# A minibinder against a Gp37 family protein from Azospirillum

A leucine on one of the target's strands was the landmark of this site, with hydrophobic neighbours beside it and charged residues around the rim. The target was a Gp37 family protein from Azospirillum, possibly a single domain of it, and the binder was a helical miniprotein of 66 residues. All structures and binding effects here were computed rather than measured, and may be mistaken.

Target sequence: MIPDLETAIVERLGGAVPGIRVEAFPEDPASYALKHPRGAVLVGYGRSTYGKPEALGVIAQERRLEFDITVLARNLRQHDGAYAHLEAVRVALTGWRPPGARKLYPLRDRFLGVSNGVWRYVITIATSAVALETAETEQAALLRQITLGERLTMGDEP

Starting binder: QSFYEKKGISKKFYLDAKKALKKISKLMEIPLSDKEIDEIIEKASKGKNEYRNLLFAIKDKFGLNQ

Structure prediction before any mutation:
């Protein structure tokens, strides 16, 4: 879920705001350097909160996911500046429905600082999905059922 | 005669499955009719381990295979 949503957000932003480098948040952020002249957008998973588990014979919870979208720019107010990038990210994601989750919406944004001529902001974007119970052997059983056809139906295990 | 009685489906399983499907339908904002719900439950009730079958059916219906 997390990697798939992160990838979907990266792809959405890359298509909707061309001319900005859009990528996943670096695994070594201390060594990251902005190389693109018009700025960059870094997509990272922030956190999830989980709703009440229902006593329904299966566990199904609302999962509220937050993604932190870091905006980098070489100026503040020009057309390729931090404000422009921040608003472009908000517009591109607000109301867009990624696979497997609800429409995205912004929660907050804030200034992170400026250093070496690079302005940094973060916008936190949220969505909701379902956290569903997983059967121990469901993947192996499903693959064999599909291969052998529907005579085994979704639960006919050897 | 109720749907689950006519189809030989466990009352407990039917009620559990219907509540889960309605909850997930609301959470995902993907509408399901009562007929669609009953069809999913009937298919899941066939074969071994109906609760596991239900989990697969939910994942398929709502695109939660990831």
């Amino acid at each position: 879920m997390i990697p798939d949503l992160e990838t979907a957000i990266v792809e959405r932003l890359g298509g909707a705001v061309p001319g900005i480098r859009v990528e996943a948040f670096p695994e070594d952020p201390a060594s990251y350097a902005l190389k693109h002249p018009r700025g960059a957008v870094l997509v990272g998973y922030g956190r999830s909160t989980y709703g009440k588990p229902e006593a329904l014979g299966v566990i199904a919870q609302e999962r509220r996911l937050e993604f932190d979208i870091t905006v980098l720019a070489r100026n503040l107010r020009q057309h390729d500046g931090a404000y422009a990038h921040l608003e472009a990210v908000r517009v591109a994601l607000t109301g867009w429905r990624p696979p497997g989750a609800r429409k995205l919406y912004p929660l907050r944004d804030r200034f992170l600082g400026v250093s070496n001529g690079v302005w940094r902001y973060v916008i936190t974007i949220a969505t909701s999905a379902v956290a569903l119970e997983t059967a121990e052997t469901e993947q192996a059983a499903l693959l064999r059922q599909i291969t052998l056809g529907e005579r085994l139906t979704m639960g006919d295990e050897p | 005669q109720s749907f689950y009685e006519k189809k030989g489906i466990s009352k407990k399983f039917y009620l559990d499955a219907k509540k889960a499907l309605k909850k997930i339908s609301k959470l995902m904002e993907i509408p399901l009719s009562d007929k669609e719900i009953d069809e999913i439950i009937e298919k899941a009730s066939k074969g071994k381990n109906e609760y596991r079958n239900l989990l697969f059916a939910i994942k398929d219906k709502f695109g939660l295979n990831q």

In the starting model, the binder's helix 2 ran from the target's Glu54 and Leu56 across to Val130 and Arg102. Helix 4 covered the target's Val58 and that landmark, Leu132. Each variant was made from the working design, the best up to that point, and compared with it.

## The faces of helices 2 and 4

The change p.Lys23Arg, in helix 2, left predicted affinity about the same and was not kept. Lysine had packed against the target's Glu54 and formed a salt bridge with it, whereas arginine only packed there. Small gains elsewhere, including a backbone hydrogen bond from binder Glu29 to target Arg97, may have compensated, as may the retained positive charge.

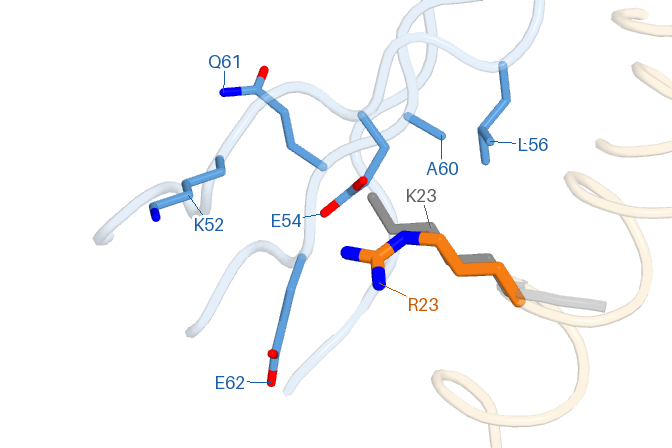
The p.Lys23Arg change near target Glu54 and Ala60, with the old side chain gray, the new one orange and target residues blue. Each close-up shows one of several predicted models, with close polar atoms joined by dashes; a bond that most other predictions lack is treated as absent in the text.

In helix 4, p.Phe56Met scored below the working design. The binder's phenylalanine had rested against the target's Glu138 and Leu142, and with methionine the complex could not be placed reliably. A flexible chain may have been a poor substitute for a flat ring, though there were no dependable new contacts to confirm this.

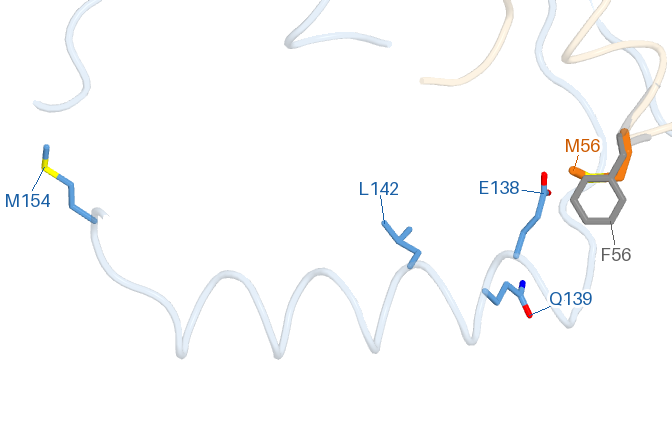
The p.Phe56Met change with target Glu138, Gln139 and Leu142.

Next door, p.Leu55Phe was predicted to impair binding severely. The binder's leucine had fitted among target Val58, Leu132 and Glu133, and the variant gave no trustworthy binding mode. Both side chains are hydrophobic, so I suspect the larger, rigid ring was the wrong shape for that space.

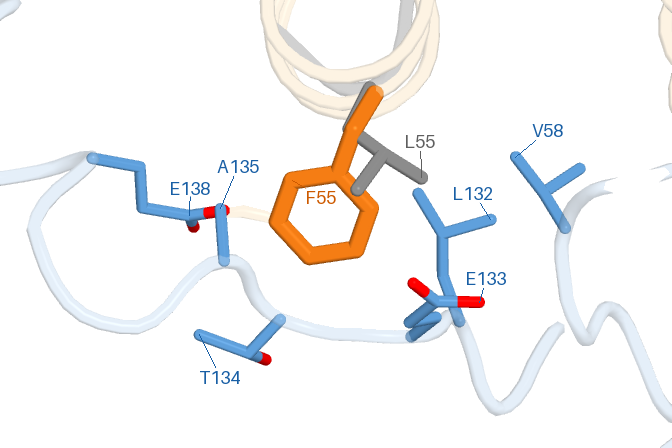
The p.Leu55Phe variant laid onto the earlier pose, beside target Val58, Leu132 and Glu133.

With p.Ala20Trp, in helix 2, predicted affinity decreased. Alanine had only grazed the target's Leu56 and Val58, and tryptophan left the placement of the binder uncertain. Light contact need not mean spare room, and the indole was probably too large for the gap.

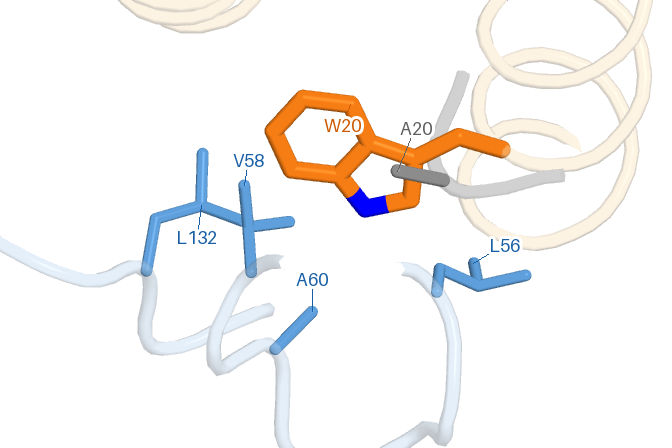
The p.Ala20Trp change facing target Leu56 and Val58.

## The binder's tail and the patch around target Val130

The variant p.Asn65Leu, in the binder's C-terminal tail, came out ahead in the prediction and became the working design. Asparagine had made no lasting contact, but leucine packed against the target's Met1, Asp4, Leu5 and Gly100. Binder Leu64 also reached target Leu132, while binder Leu55 lost touch with target Val58. The likely gain was the burial of an additional, largely nonpolar patch at the target's N-terminus.

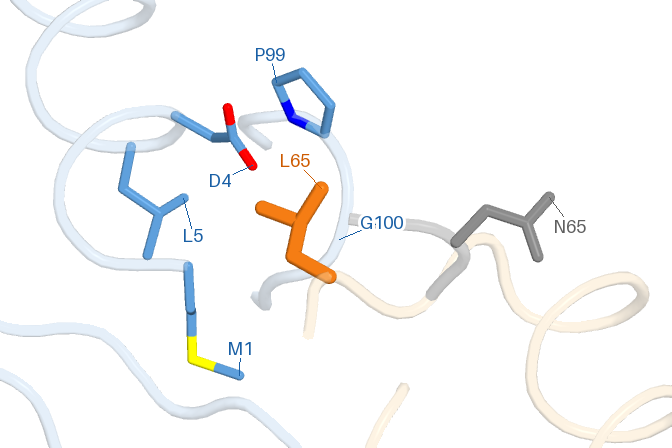
The p.Asn65Leu change near target Met1, Asp4, Leu5 and Gly100, with the old binder laid onto the new pose.

Back in helix 2, the predicted effect of p.Ile24Leu was strongly negative. Isoleucine had packed on the target's Ala60 and Val130, and its isomer yielded no convincing arrangement of the complex. Since the two have essentially the same volume, the position of the branch seems to have mattered against these strands.

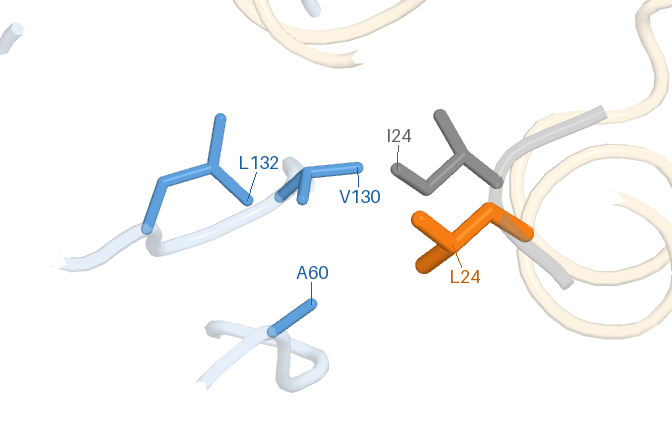
The p.Ile24Leu change with target Ala60, Val130 and Leu132.

The tail change p.Leu64Gly came out behind in the prediction. Leucine had covered target Val130 and Leu132, while glycine held no stable contact. The binder also shifted, so that its Lys23 and Ile24 lost contacts with target Ala60, and its Met28 with target Gly100. This leucine probably helped to seat helix 2 as well as burying surface itself.

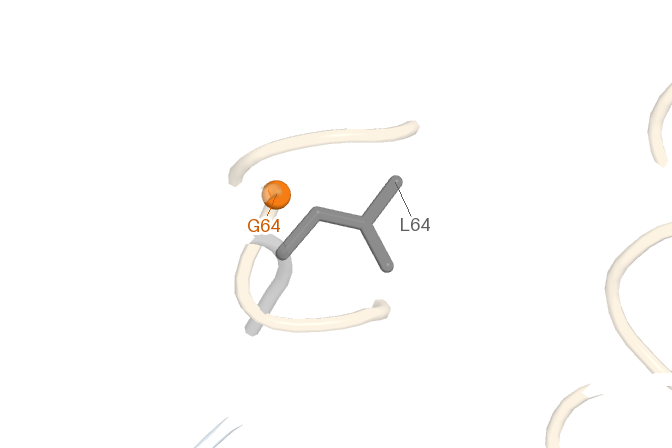
The p.Leu64Gly change, with the old binder laid onto the new pose and no target residue near enough to draw.

## The rim of the site

Predicted affinity increased with p.Tyr51Lys, in helix 4, and the change was carried forward alongside Leu65. Tyrosine had packed on the target's Val58. Lysine preserved that contact, hydrogen-bonded to the backbone of target Gly57 and formed a salt bridge with target Glu133, while binder Leu55 regained Val58. Lysine apparently suited this boundary because its aliphatic stem could pack while its charged tip reached polar partners.

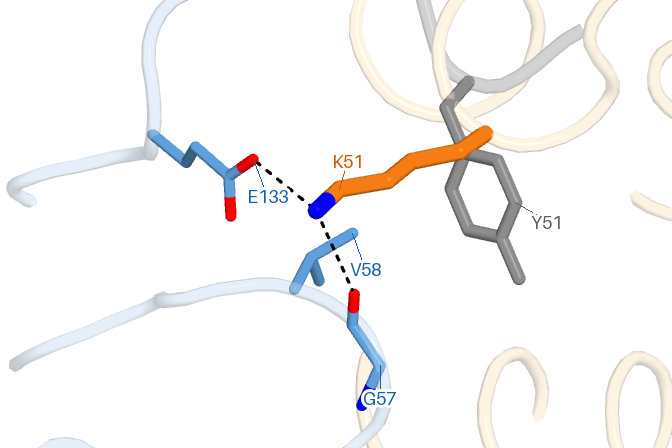
The p.Tyr51Lys change among target Gly57, Val58 and Glu133.

In helix 2, p.Asp16Ser scored below the working design. Serine touched the target's Leu56 just as aspartate had, so the local contacts did not explain the result. The visible losses were over in helix 4, where binder Leu55 came away from target Val58 and Glu133, suggesting an indirect effect.

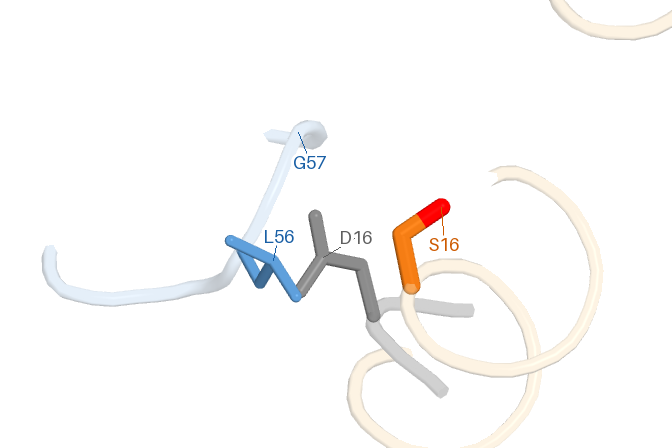
The p.Asp16Ser change beside target Leu56 and Gly57.

The variant p.Glu29Asp, in the loop after helix 2, fell far behind in the prediction. Glutamate had lain against the target's Arg102 and formed a salt bridge with it. Aspartate still touched the arginine but lost the bridge, presumably because it is one methylene shorter. The binder's Lys23 also lost its bridge to target Glu54, and its Leu55 and Leu64 lost target Val58 and Val130, respectively.

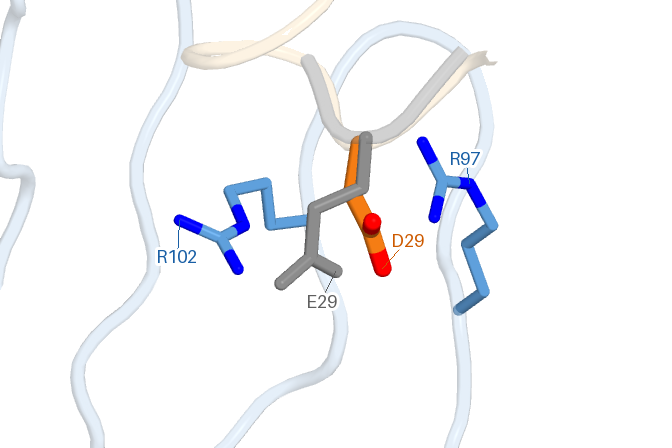
The p.Glu29Asp change with target Arg97 and Arg102.

## The target's N-terminus and its glutamates

In the tail, p.Leu65Ser was predicted to impair binding. Leucine's packing on target Met1, Asp4, Leu5 and Gly100 disappeared, and serine found no consistent partner. Farther off, binder Asp16 and Lys19 left target Leu56, and binder Lys23 lost its salt bridge. A small polar residue seemed unable to anchor the tail.

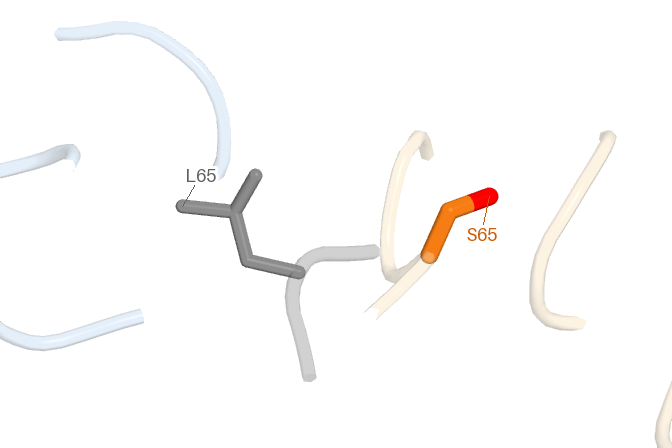
The p.Leu65Ser change, with the old binder laid onto the new pose and no target residue within drawing range.

Reversing a charge in helix 2 with p.Lys23Glu decreased predicted affinity sharply. In the working design, lysine hydrogen-bonded to the backbones of target Lys52 and Ala60 as well as pairing with target Glu54. Glutamate kept none of this, and the tail rearranged, with binder Leu65 leaving target Met1 and Asp4. A carboxylate cannot donate hydrogen bonds to backbone carbonyls, and Glu54 probably repelled it.

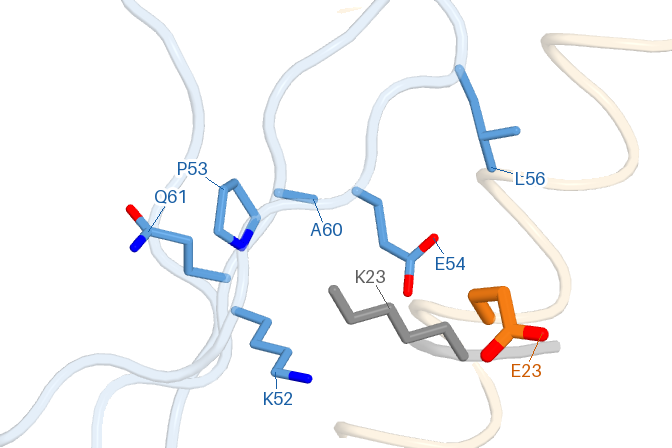
The p.Lys23Glu change near target Lys52, Glu54 and Ala60.

The predicted effect of p.Lys59Arg, in helix 4, was positive, and it joined Lys51 and Leu65 in the working design. Lysine had packed on the target's Leu132 and formed a salt bridge with its Glu138. Arginine kept the packing and exchanged the bridge for hydrogen bonds to the backbone of Leu132 and Glu133. A guanidinium group can reach neighbouring carbonyls at once, which may have helped here.

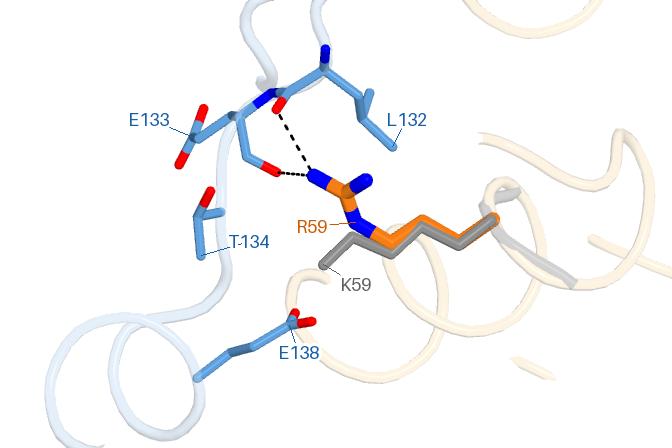
The p.Lys59Arg change with target Leu132, Glu133 and Glu138.

Restoring the original tail residue with p.Leu65Asn scored far below the working design. Asparagine merely brushed target Met1 and Asp4, where leucine had covered the whole patch. Binder Gln66 lost its backbone hydrogen bond with Met1, binder Arg59 its bond to target Leu132, and binder Leu55 its contact with target Val58. Asparagine is close to leucine in size, so together with the serine result this pointed to a need for hydrophobicity.

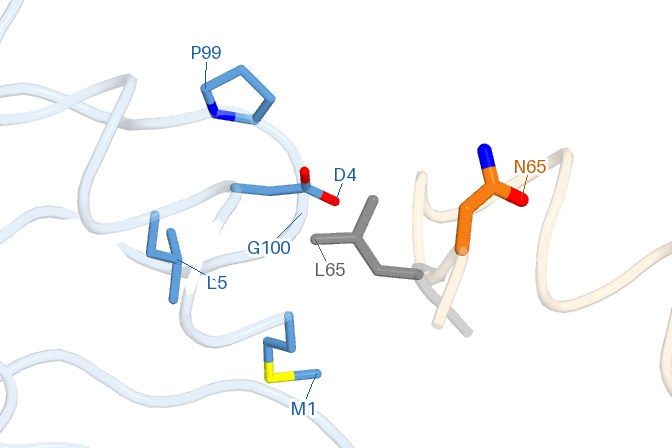
The p.Leu65Asn change beside target Met1, Asp4, Leu5 and Gly100.

In helix 4, p.Arg59Ser scored about level with the working design, which kept its arginine. Serine gave up the backbone hydrogen bonds and made only glancing contact with target Leu132, but binder Arg52 gained a salt bridge with target Glu138. That may have offset the loss. Either way, arginine's hydrogen bonds were dispensable, and could not be the whole account of this position.

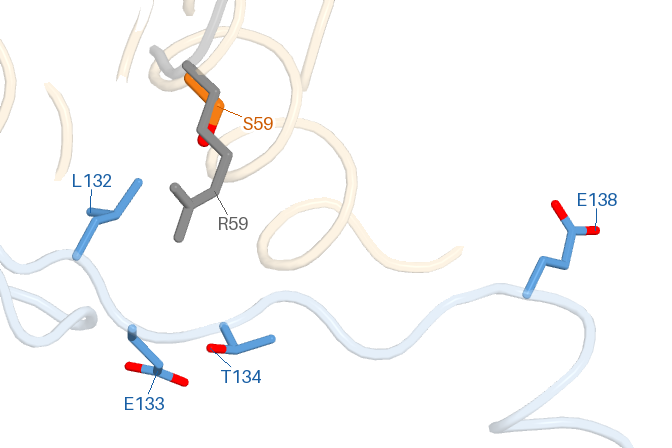
The p.Arg59Ser change near target Leu132, Glu133 and Glu138.

## Along helix 2

The neutral replacement p.Lys23Gln came out behind in the prediction. Glutamine retained the hydrogen bond to the backbone of target Ala60 but lost lysine's contacts with target Lys52 and Glu54. Binder Met28 and Lys51 also slipped off target Ala129 and Val58, respectively. With arginine tolerated, glutamine unfavorable and glutamate much more so, the series suggested a preference for positive charge.

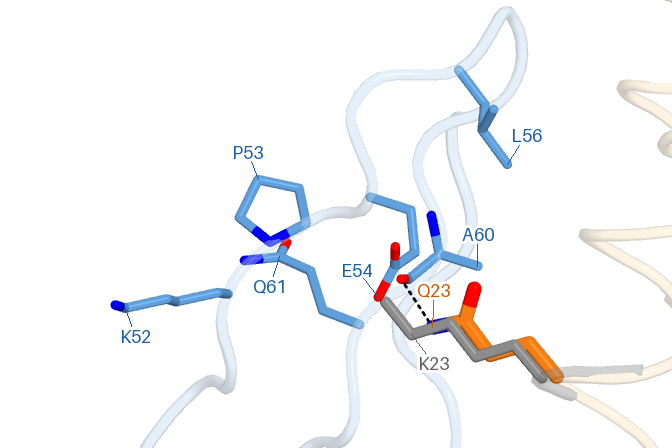
The p.Lys23Gln change with target Lys52, Glu54 and Ala60.

One turn earlier, p.Lys19Arg made no appreciable difference to predicted binding and was not adopted. Both side chains packed on the target's Leu56. That contact probably used the aliphatic stem they share, leaving the charged end little to do.

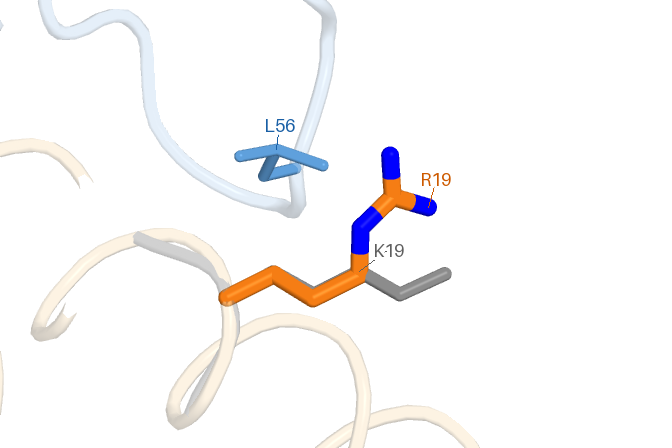
The p.Lys19Arg change against target Leu56.

At the end of the helix, p.Met28Lys lowered predicted affinity. Methionine had packed on target Gly100, Ala101, Ala129 and Val130, with its backbone hydrogen-bonded to target Arg97. Lysine kept only the Val130 packing and made a hydrogen bond to the Gly100 backbone. Contacts shifted along the helix, and binder Glu29 lost its salt bridge with target Arg102. A positive charge probably sat poorly in a nonpolar hollow flanked by arginines.

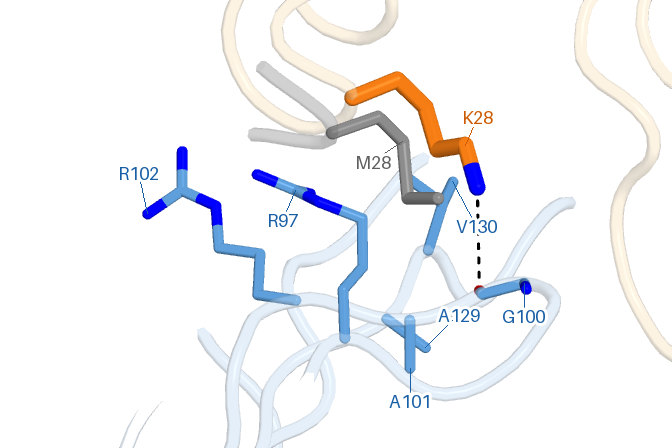
The p.Met28Lys change among target Arg97, Gly100, Ala101, Arg102, Ala129 and Val130.

## What the site asks of a binder

The best design was p.Tyr51Lys+p.Lys59Arg+p.Asn65Leu. It came out far ahead of the starting binder in the prediction, and its interface was modelled with confidence.

Final binder: QSFYEKKGISKKFYLDAKKALKKISKLMEIPLSDKEIDEIIEKASKGKNEKRNLLFAIRDKFGLLQ

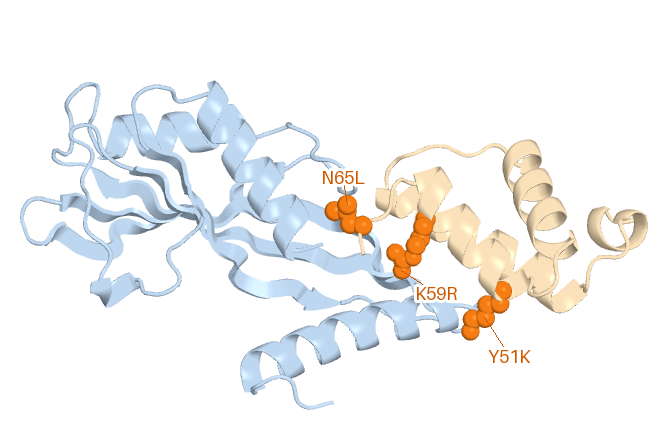
The whole final complex, with the target pale blue, the binder pale orange and the side chains that differ from the start as orange spheres.

The predictions favored a closely fitted hydrophobic centre, with binder Ile24, Met28, Leu55 and Leu64 covering the target's Val58, Ala60, Val130 and Leu132. They also favored extending it with a leucine at binder position 65, against the target's Met1 and Leu5. Phenylalanine was preferred to methionine at binder position 56, although it had no steady contact in the final model.

Around the rim, they favored charges with enough reach: a positive side chain at binder position 23 facing target Glu54, glutamate at 29 for target Arg102, and lysine at 51 for target Glu133. Binder position 59 did better with arginine than lysine but also accepted serine. Position 19 took either lysine or arginine, and position 16 preferred aspartate to serine for unclear reasons.

The predictions argued against bulky rings at binder positions 20 and 55, altered branching at 24, lysine at 28, a shorter acid at 29, and a neutral or acidic residue at 23. In the tail, they disfavored trading either leucine for a small or polar residue.